Biochemist: The target is a TNase-like domain-containing protein from Fundidesulfovibrio, or possibly one domain of it.

Target sequence: MKTRLAAVFLLSVVAAQAWAFSGRVSNVHDGDTITVDGTRVRLYGIDAPELAQPGGHASRDFLASLVEGRSVEVKVVDTDAYGRKVGLVRAPGADDVNAAMVKAGHAWVYRKYCQNCYAMLLAEKLARYRSLGLWDEPGKPVPPWVWRKRHGRTR

Starting minibinder: QKKPKFNEKHLKELEELEEEEQKEMEKDDDEEDKEYLKENRKEDKKLNKIVFKEVEEEEKEEQ

Structural biologist: All structures and binding effects here are model predictions, so experiments might tell a different story.

Biochemist: What does Glu18Val do in the binder's first helix?

Structural biologist: Glu18 has no contacts to assign, because the starting design does not settle reliably on the target. With valine, predicted binding is stronger, and this variant becomes the running best. Val18 lies against the target's Arg128, probably offering a nonpolar surface to the hydrocarbon part of that side chain.

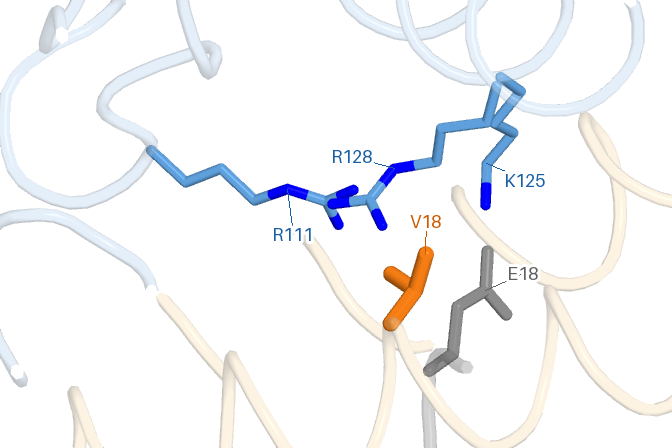
Glu18Val near the target's Arg111, Lys125 and Arg128, with the old side chain gray, the new one orange and target residues blue. Here and below, any dashes link polar atoms that lie close in one sampled model; the text follows the consensus of the predictions, so the two can differ.

Biochemist: How about His10Lys, in the same helix?

Structural biologist: His10 rests on the target's Tyr129. The substitution is predicted to be harmful, so histidine stays. The binder loses its defined placement, perhaps because a flexible, charged chain is a poor stand-in for a ring against tyrosine.

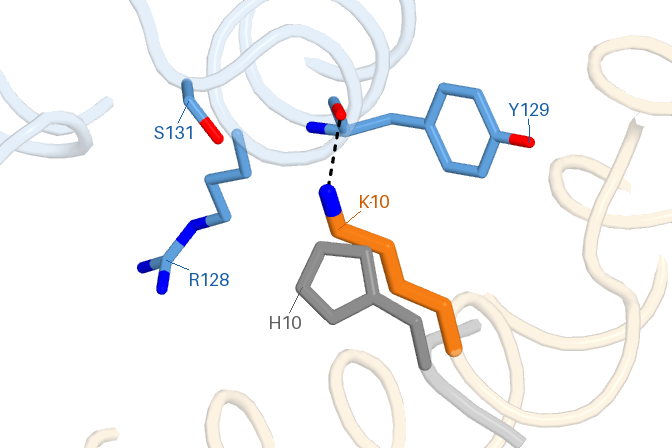
His10Lys with the target's Arg128, Tyr129 and Ser131.

Biochemist: And Lys5Pro, in the N-terminal loop?

Structural biologist: Lys5 makes a backbone hydrogen bond with the target's Tyr129. This variant is a poorer predicted binder and is dropped. Pro5 has no lasting contact, and the binder's Asn7 also loses its backbone bond to Tyr129, although its Glu54 now meets the target's Leu126. Proline lacks an amide hydrogen and restricts the backbone, which may pull the loop out of position.

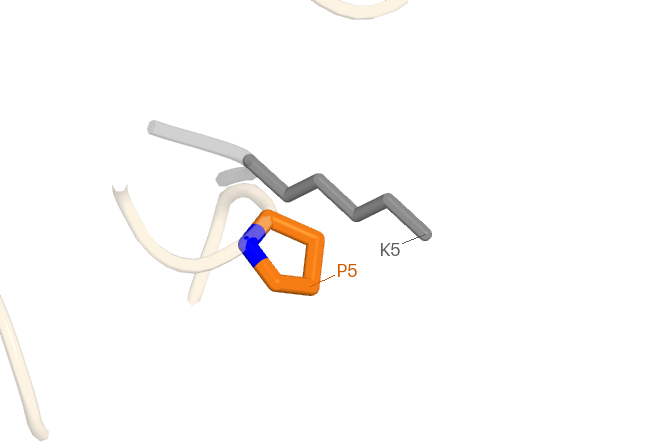
Lys5Pro, with no target residue near enough to draw.

Biochemist: What about Lys27Arg + Asp33Lys + Glu54Pro?

Structural biologist: Lys27, in the connecting loop, grazes the target's Lys149. In the second helix, Asp33 lies against the target's Lys112 and forms a salt bridge with it, while Glu54 brushes Leu126. Predicted binding is much weaker, and none is kept. No dependable arrangement emerges. Charge repulsion at 33 and a helix-breaking proline at 54 are both plausible causes, but they can't be separated.

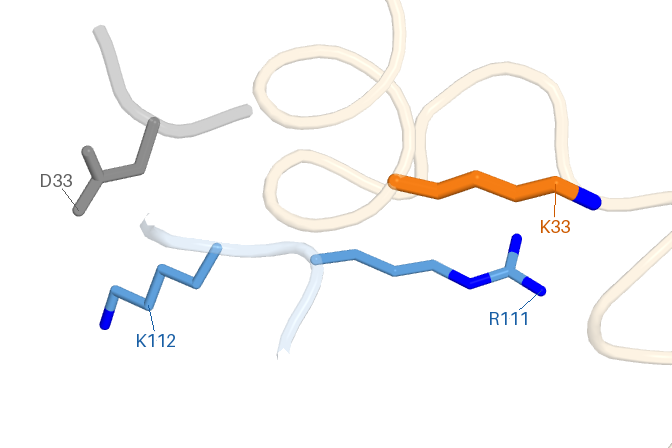
Asp33Lys overlaid on the earlier design's pose, with the target's Arg111 and Lys112.

Biochemist: Back in the N-terminal loop, what happens with Lys3Tyr?

Structural biologist: Lys3 has no consistent partner on the target. Tyrosine is predicted to be very harmful, so lysine remains. The binder's position becomes uncertain, and the contacts don't explain why.

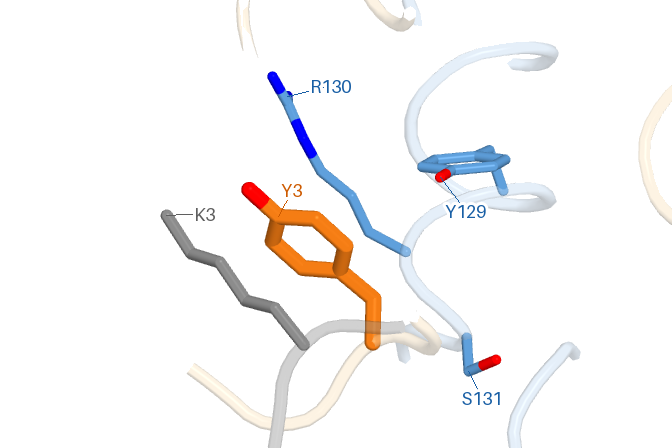
Lys3Tyr with the target's Tyr129, Arg130 and Ser131.

Biochemist: How does Leu14Val + Leu17Asp + Met25Glu fare in the first helix?

Structural biologist: On the target, Leu14 touches Arg128 and Tyr129, Leu17 touches Lys140, and Met25 lies across Tyr110, Lys112 and Trp145. The variant is a far better predicted binder and takes over as the running best. Val14 keeps the same partners, Asp17 adds a salt bridge to Lys140, and Glu25 pairs with Arg111 while still touching Trp145.

Elsewhere, the binder's Glu26 also pairs with Arg111, and its His10 hydrogen-bonds to the backbone of Tyr129, though some contacts go, including Tyr36 against the target's Lys112. Matching acids to a basic surface probably helps, but no single substitution can take the credit.

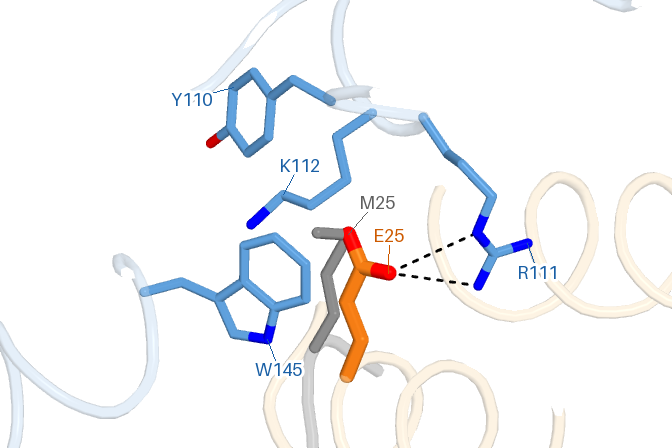
Met25Glu with the target's Tyr110, Arg111, Lys112 and Trp145.

Biochemist: What comes of Phe6Tyr + Asn7Asp + Glu21Asp?

Structural biologist: In the N-terminal loop, Phe6 skims the target's Tyr129 and Asn7 bonds to it through the backbone. Glu21, in the first helix, hydrogen-bonds to the target's Trp108, pairs with Arg128 and rests on Pro143, close to the like-charged Glu124. Predicted binding is far weaker, and the running best stands.

The loop contacts persist, and Asp21 keeps its favorable partners while adding Lys140 and Trp145. However, the binder's Asp17 loses its salt bridge to Lys140, and its Asp28 loses one to Lys149. The shorter acid may draw the helix into a less favorable position, though it isn't tested alone.

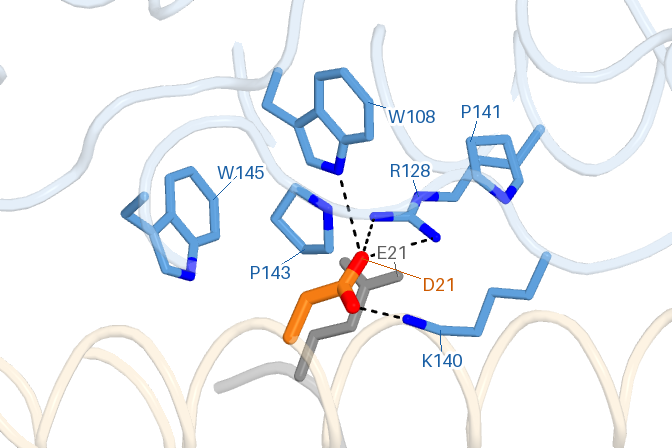
Glu21Asp with the target's Trp108, Arg128, Lys140, Pro141, Pro143 and Trp145.

Biochemist: What about Glu24Ala + Glu26Phe + Glu43Ile?

Structural biologist: Glu24, in the first helix, just reaches the target's Val146. Glu26, in the connecting loop, pairs with Arg111, and Glu43, in the second helix, lies on Tyr118. Together the substitutions are predicted to be helpful, giving a new running best.

Ala24 makes only glancing contacts, Phe26 lies against Arg111 and Lys112, and Ile43 stays on Tyr118. The binder's Asp44 now pairs with Arg111, while its Glu25 and Asp28 lose salt bridges. Nonpolar packing on a ring and on long basic side chains may outweigh those losses.

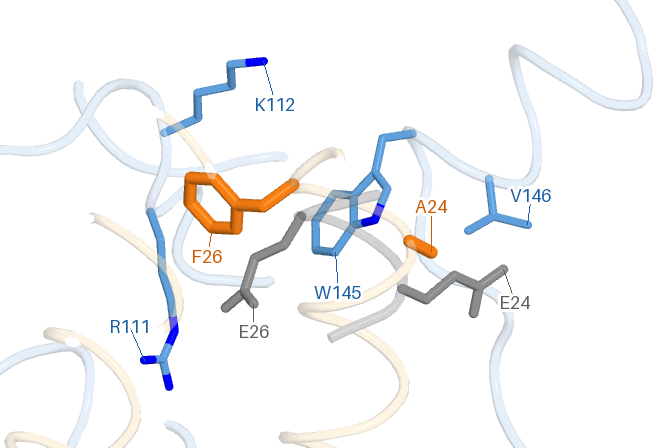
Glu26Phe and Glu24Ala with the target's Arg111, Lys112, Trp145 and Val146.

Biochemist: And Ala24Phe + Glu58Arg?

Structural biologist: Ala24 brushes the target's Trp145, Val146 and Lys149, and Glu58, late in the second helix, forms a salt bridge with Arg130. Predicted binding is about the same, so the running best is retained. Phe24 settles on Val146 and the second helix gains packing on the target's Tyr118 and Leu122, while Arg58 faces a like charge in Arg130. These effects could cancel, or each could be minor.

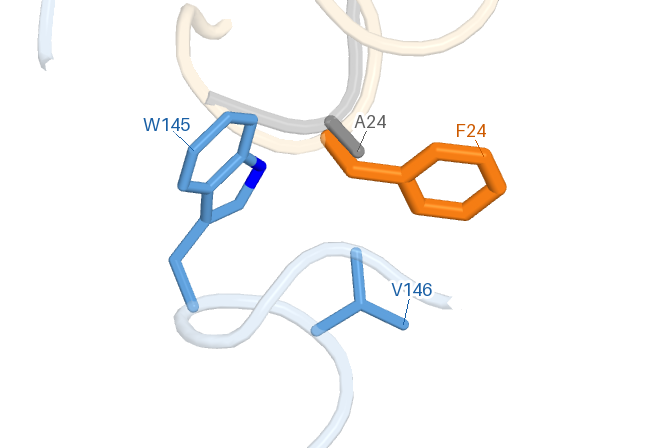
Ala24Phe with the target's Trp145 and Val146.

Biochemist: What does Leu11Ile + Asp44Glu do?

Structural biologist: Leu11, in the first helix, lies on the target's Tyr129. Asp44, in the second, pairs with Arg111 and Lys125 and also packs against that lysine. This is a much poorer predicted binder, and it is discarded. Ile11 stays on Tyr129 and adds a backbone bond, but the binder's His10 loses its hydrogen bond there. Glu44 keeps the salt bridges without the packing. Side-chain shape seems to matter at one or both positions.

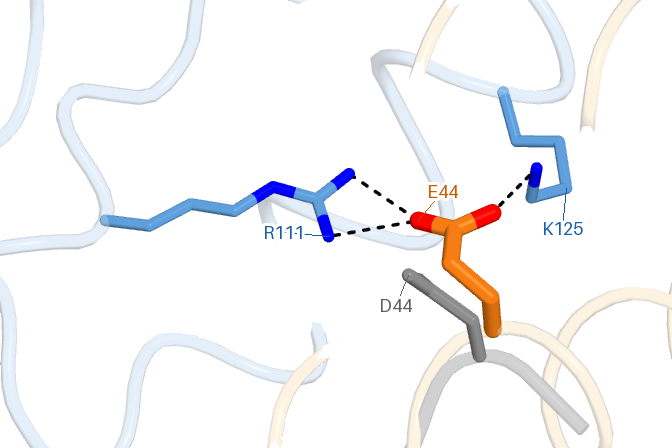
Asp44Glu with the target's Arg111 and Lys125.

Biochemist: What does Glu58Arg do by itself?

Structural biologist: It removes the glutamate paired with the target's Arg130. The substitution is predicted to be harmless but brings no gain, so Glu58 stays. Arg58 again sits near Arg130, suggesting that this salt bridge contributes little. That also implies Phe24 offered little in the earlier pair.

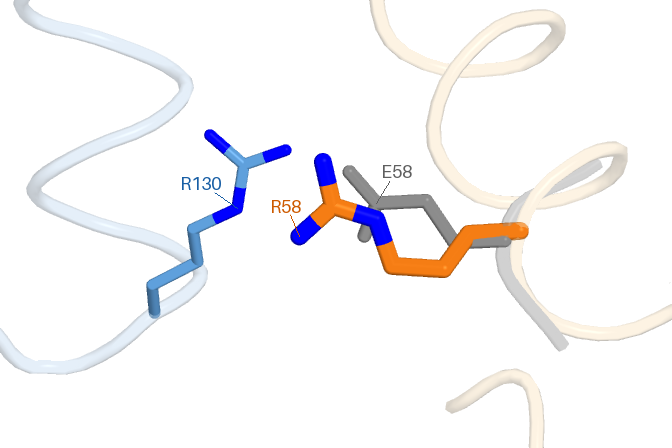
Glu58Arg with the target's Arg130.

Biochemist: How about Phe6Trp + Phe26Pro + Leu47Arg?

Structural biologist: Phe6 grazes the target's Tyr129, Phe26 covers Arg111 and Lys112, and Leu47, in the second helix, sits against Leu121 and Lys125. Predicted binding is much weaker, and all are rejected. The model finds no reliable way to seat this binder. Arg47 would put a positive charge beside a leucine and a lysine, and Pro26 would remove an aromatic contact, but any of the three could be responsible.

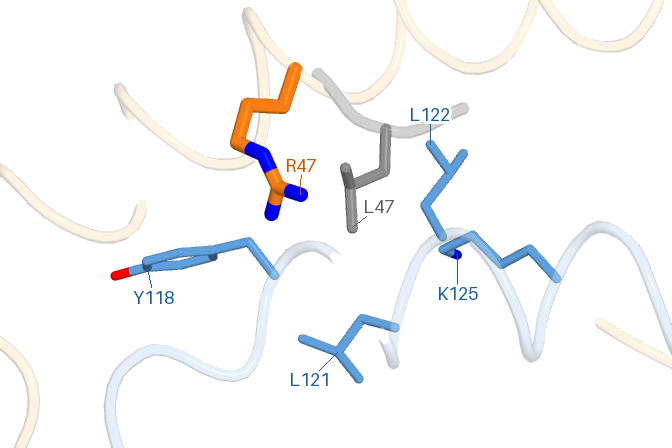
Leu47Arg overlaid on the earlier design's pose, with the target's Tyr118, Leu121, Leu122 and Lys125.

Biochemist: And Asn7Asp alone?

Structural biologist: Asn7 uses its backbone to hydrogen-bond with the target's Tyr129. Predicted binding is essentially unchanged, and asparagine is kept. Asp7 makes the same bond, as one might expect when the side chain isn't involved. The earlier loss therefore more likely involves Phe6Tyr, Glu21Asp or the combination.

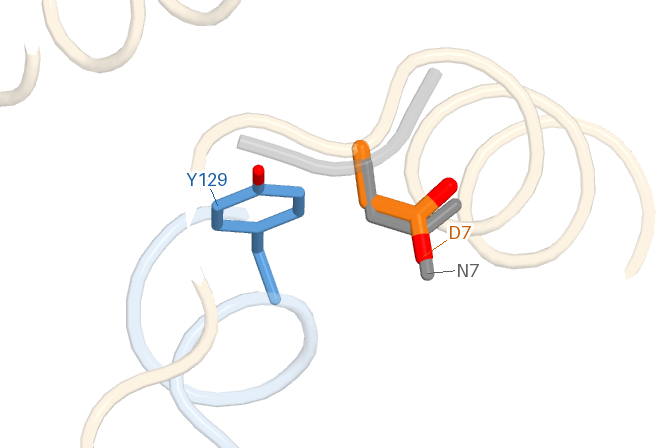
Asn7Asp with the target's Tyr129.

Biochemist: What happens with Val18Asp + Glu20Trp + Asn48Asp?

Structural biologist: In the first helix, Val18 rests on the target's Arg128 and Glu20 pairs with Lys140. In the second, Asn48 hydrogen-bonds to Lys125. The set is predicted to be very harmful and is not carried forward.

Asp18 forms salt bridges with Arg111 and Lys125 but lies near the target's acidic Glu124. Trp20 trades its charge pair for packing on Pro143 and Val146, and Asp48 pairs with Lys125. The cause isn't isolated, but since valine also outperforms glutamate at 18, that site probably prefers a nonpolar group to an acid.

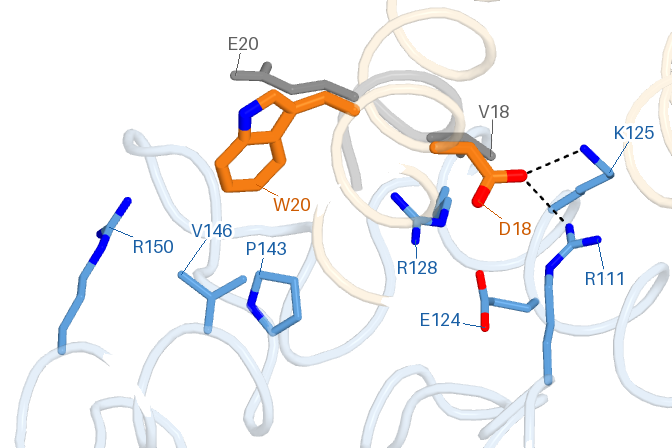
Val18Asp and Glu20Trp with the target's Arg111, Glu124, Lys125, Arg128, Pro143, Val146 and Arg150.

Biochemist: What about Phe6Ala + Asp33Ser?

Structural biologist: Phe6 has its light touch on the target's Tyr129, and Asp33 its salt bridge with Lys112. The variant is neither a better nor a poorer predicted binder, so the running best holds. Neither new residue keeps a lasting contact, while the binder's Glu54 gains packing on the target's Leu126. Both original contacts appear dispensable, although removing the charge at 33 is different from reversing it.

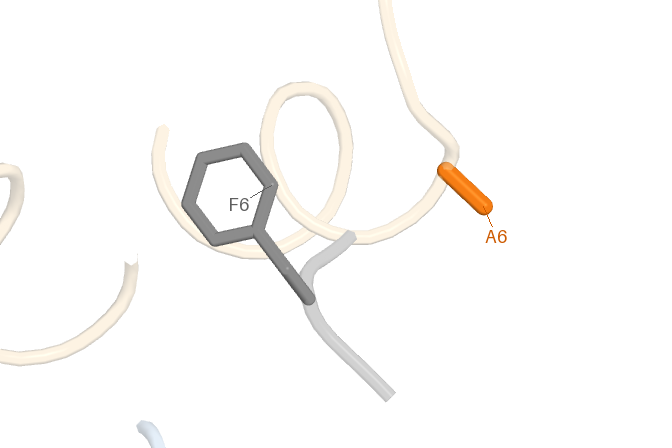
Phe6Ala with the old binder overlaid on the new pose and no target residue near enough to draw.

Biochemist: How does His10Phe + Glu25Phe turn out?

Structural biologist: His10 rests on the target's Tyr129 and hydrogen-bonds to its backbone. Glu25 lies along Tyr110, Lys112 and Trp145 and bonds to the backbone of Lys112. Predicted binding is weaker, so both original residues stay. The phenylalanines preserve the packing, and Phe25 even reaches the target's Tyr113, but neither side chain can make those hydrogen bonds. Losing one or both likely accounts for the decline.

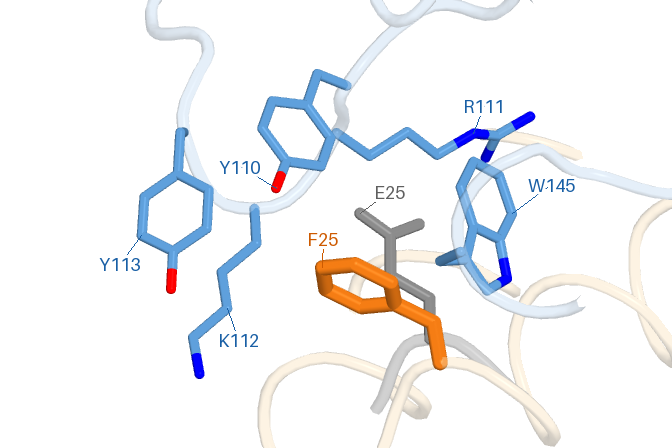
Glu25Phe with the target's Tyr110, Arg111, Lys112, Tyr113 and Trp145.

Biochemist: And Glu13Lys + Tyr36Met?

Structural biologist: Neither Glu13, in the first helix, nor Tyr36, in the second, has a consistent contact in the running best. The pair is predicted to be helpful and is adopted. Met36 packs against the target's Lys112, where its flexible chain may fit better than a ring. Lys13 sits near the like-charged Lys140, so its contacts don't explain the gain, and neither substitution is tested alone.

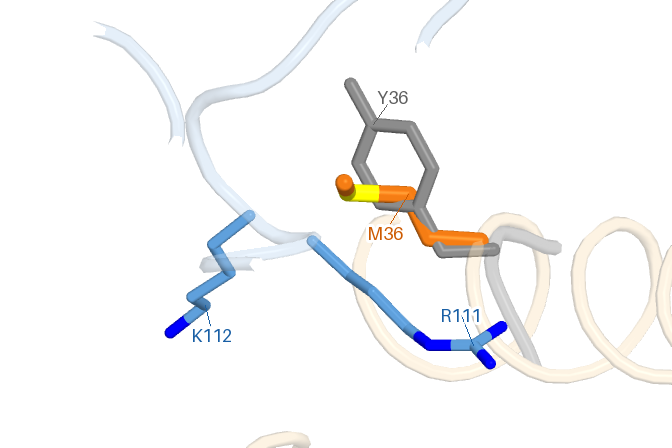
Tyr36Met with the target's Arg111 and Lys112.

Biochemist: Which design comes out best overall?

Structural biologist: That one. It carries Glu13Lys + Leu14Val + Leu17Asp + Glu18Val + Glu24Ala + Met25Glu + Glu26Phe + Tyr36Met + Glu43Ile. It is a far better predicted binder than the start, with a confidently modelled interface.

Final sequence: QKKPKFNEKHLKKVEEDVEEEQKAEFKDDDEEDKEMLKENRKIDKKLNKIVFKEVEEEEKEEQ

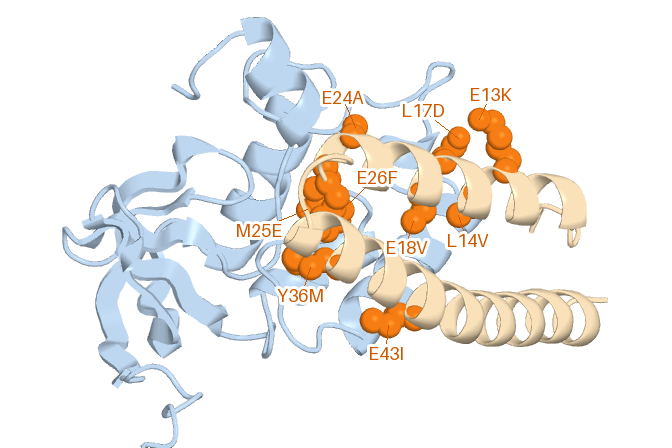
The final complex, with the target pale blue, the binder pale orange and side chains that differ from the start as orange spheres.

Biochemist: So what does this target want from a binder?

Structural biologist: The predictions favor nonpolar packing combined with well-placed acids, though many preferences are inferred from grouped substitutions. On the binder's first helix, they favor histidine at 10 and leucine at 11 against the target's Tyr129, and valines at 14 and 18 against Arg128. Asp17 and Glu20 pair with the target's Lys140, Glu21 reaches Trp108 and Arg128, and Glu25 bonds to the backbone of Arg111 and Lys112.

Further along the binder, Phe26 and Met36 cover the target's Lys112. Nonpolar residues at 43, 47, 50, 51 and 55 follow the target helix from Tyr118 to Tyr129, while the binder's Asp44 pairs with Arg111 and Lys125. The salt bridges from binder positions 33 and 58 look optional.

The predictions argue against an acid at 18, lysine at 10, proline at 5 and tyrosine at 3. More tentatively, they discourage positive charge at 33 or 47, proline at 26 or 54, changing the length of the acids at 21 and 44, and trading the hydrogen bonds at 10 and 25 for packing alone.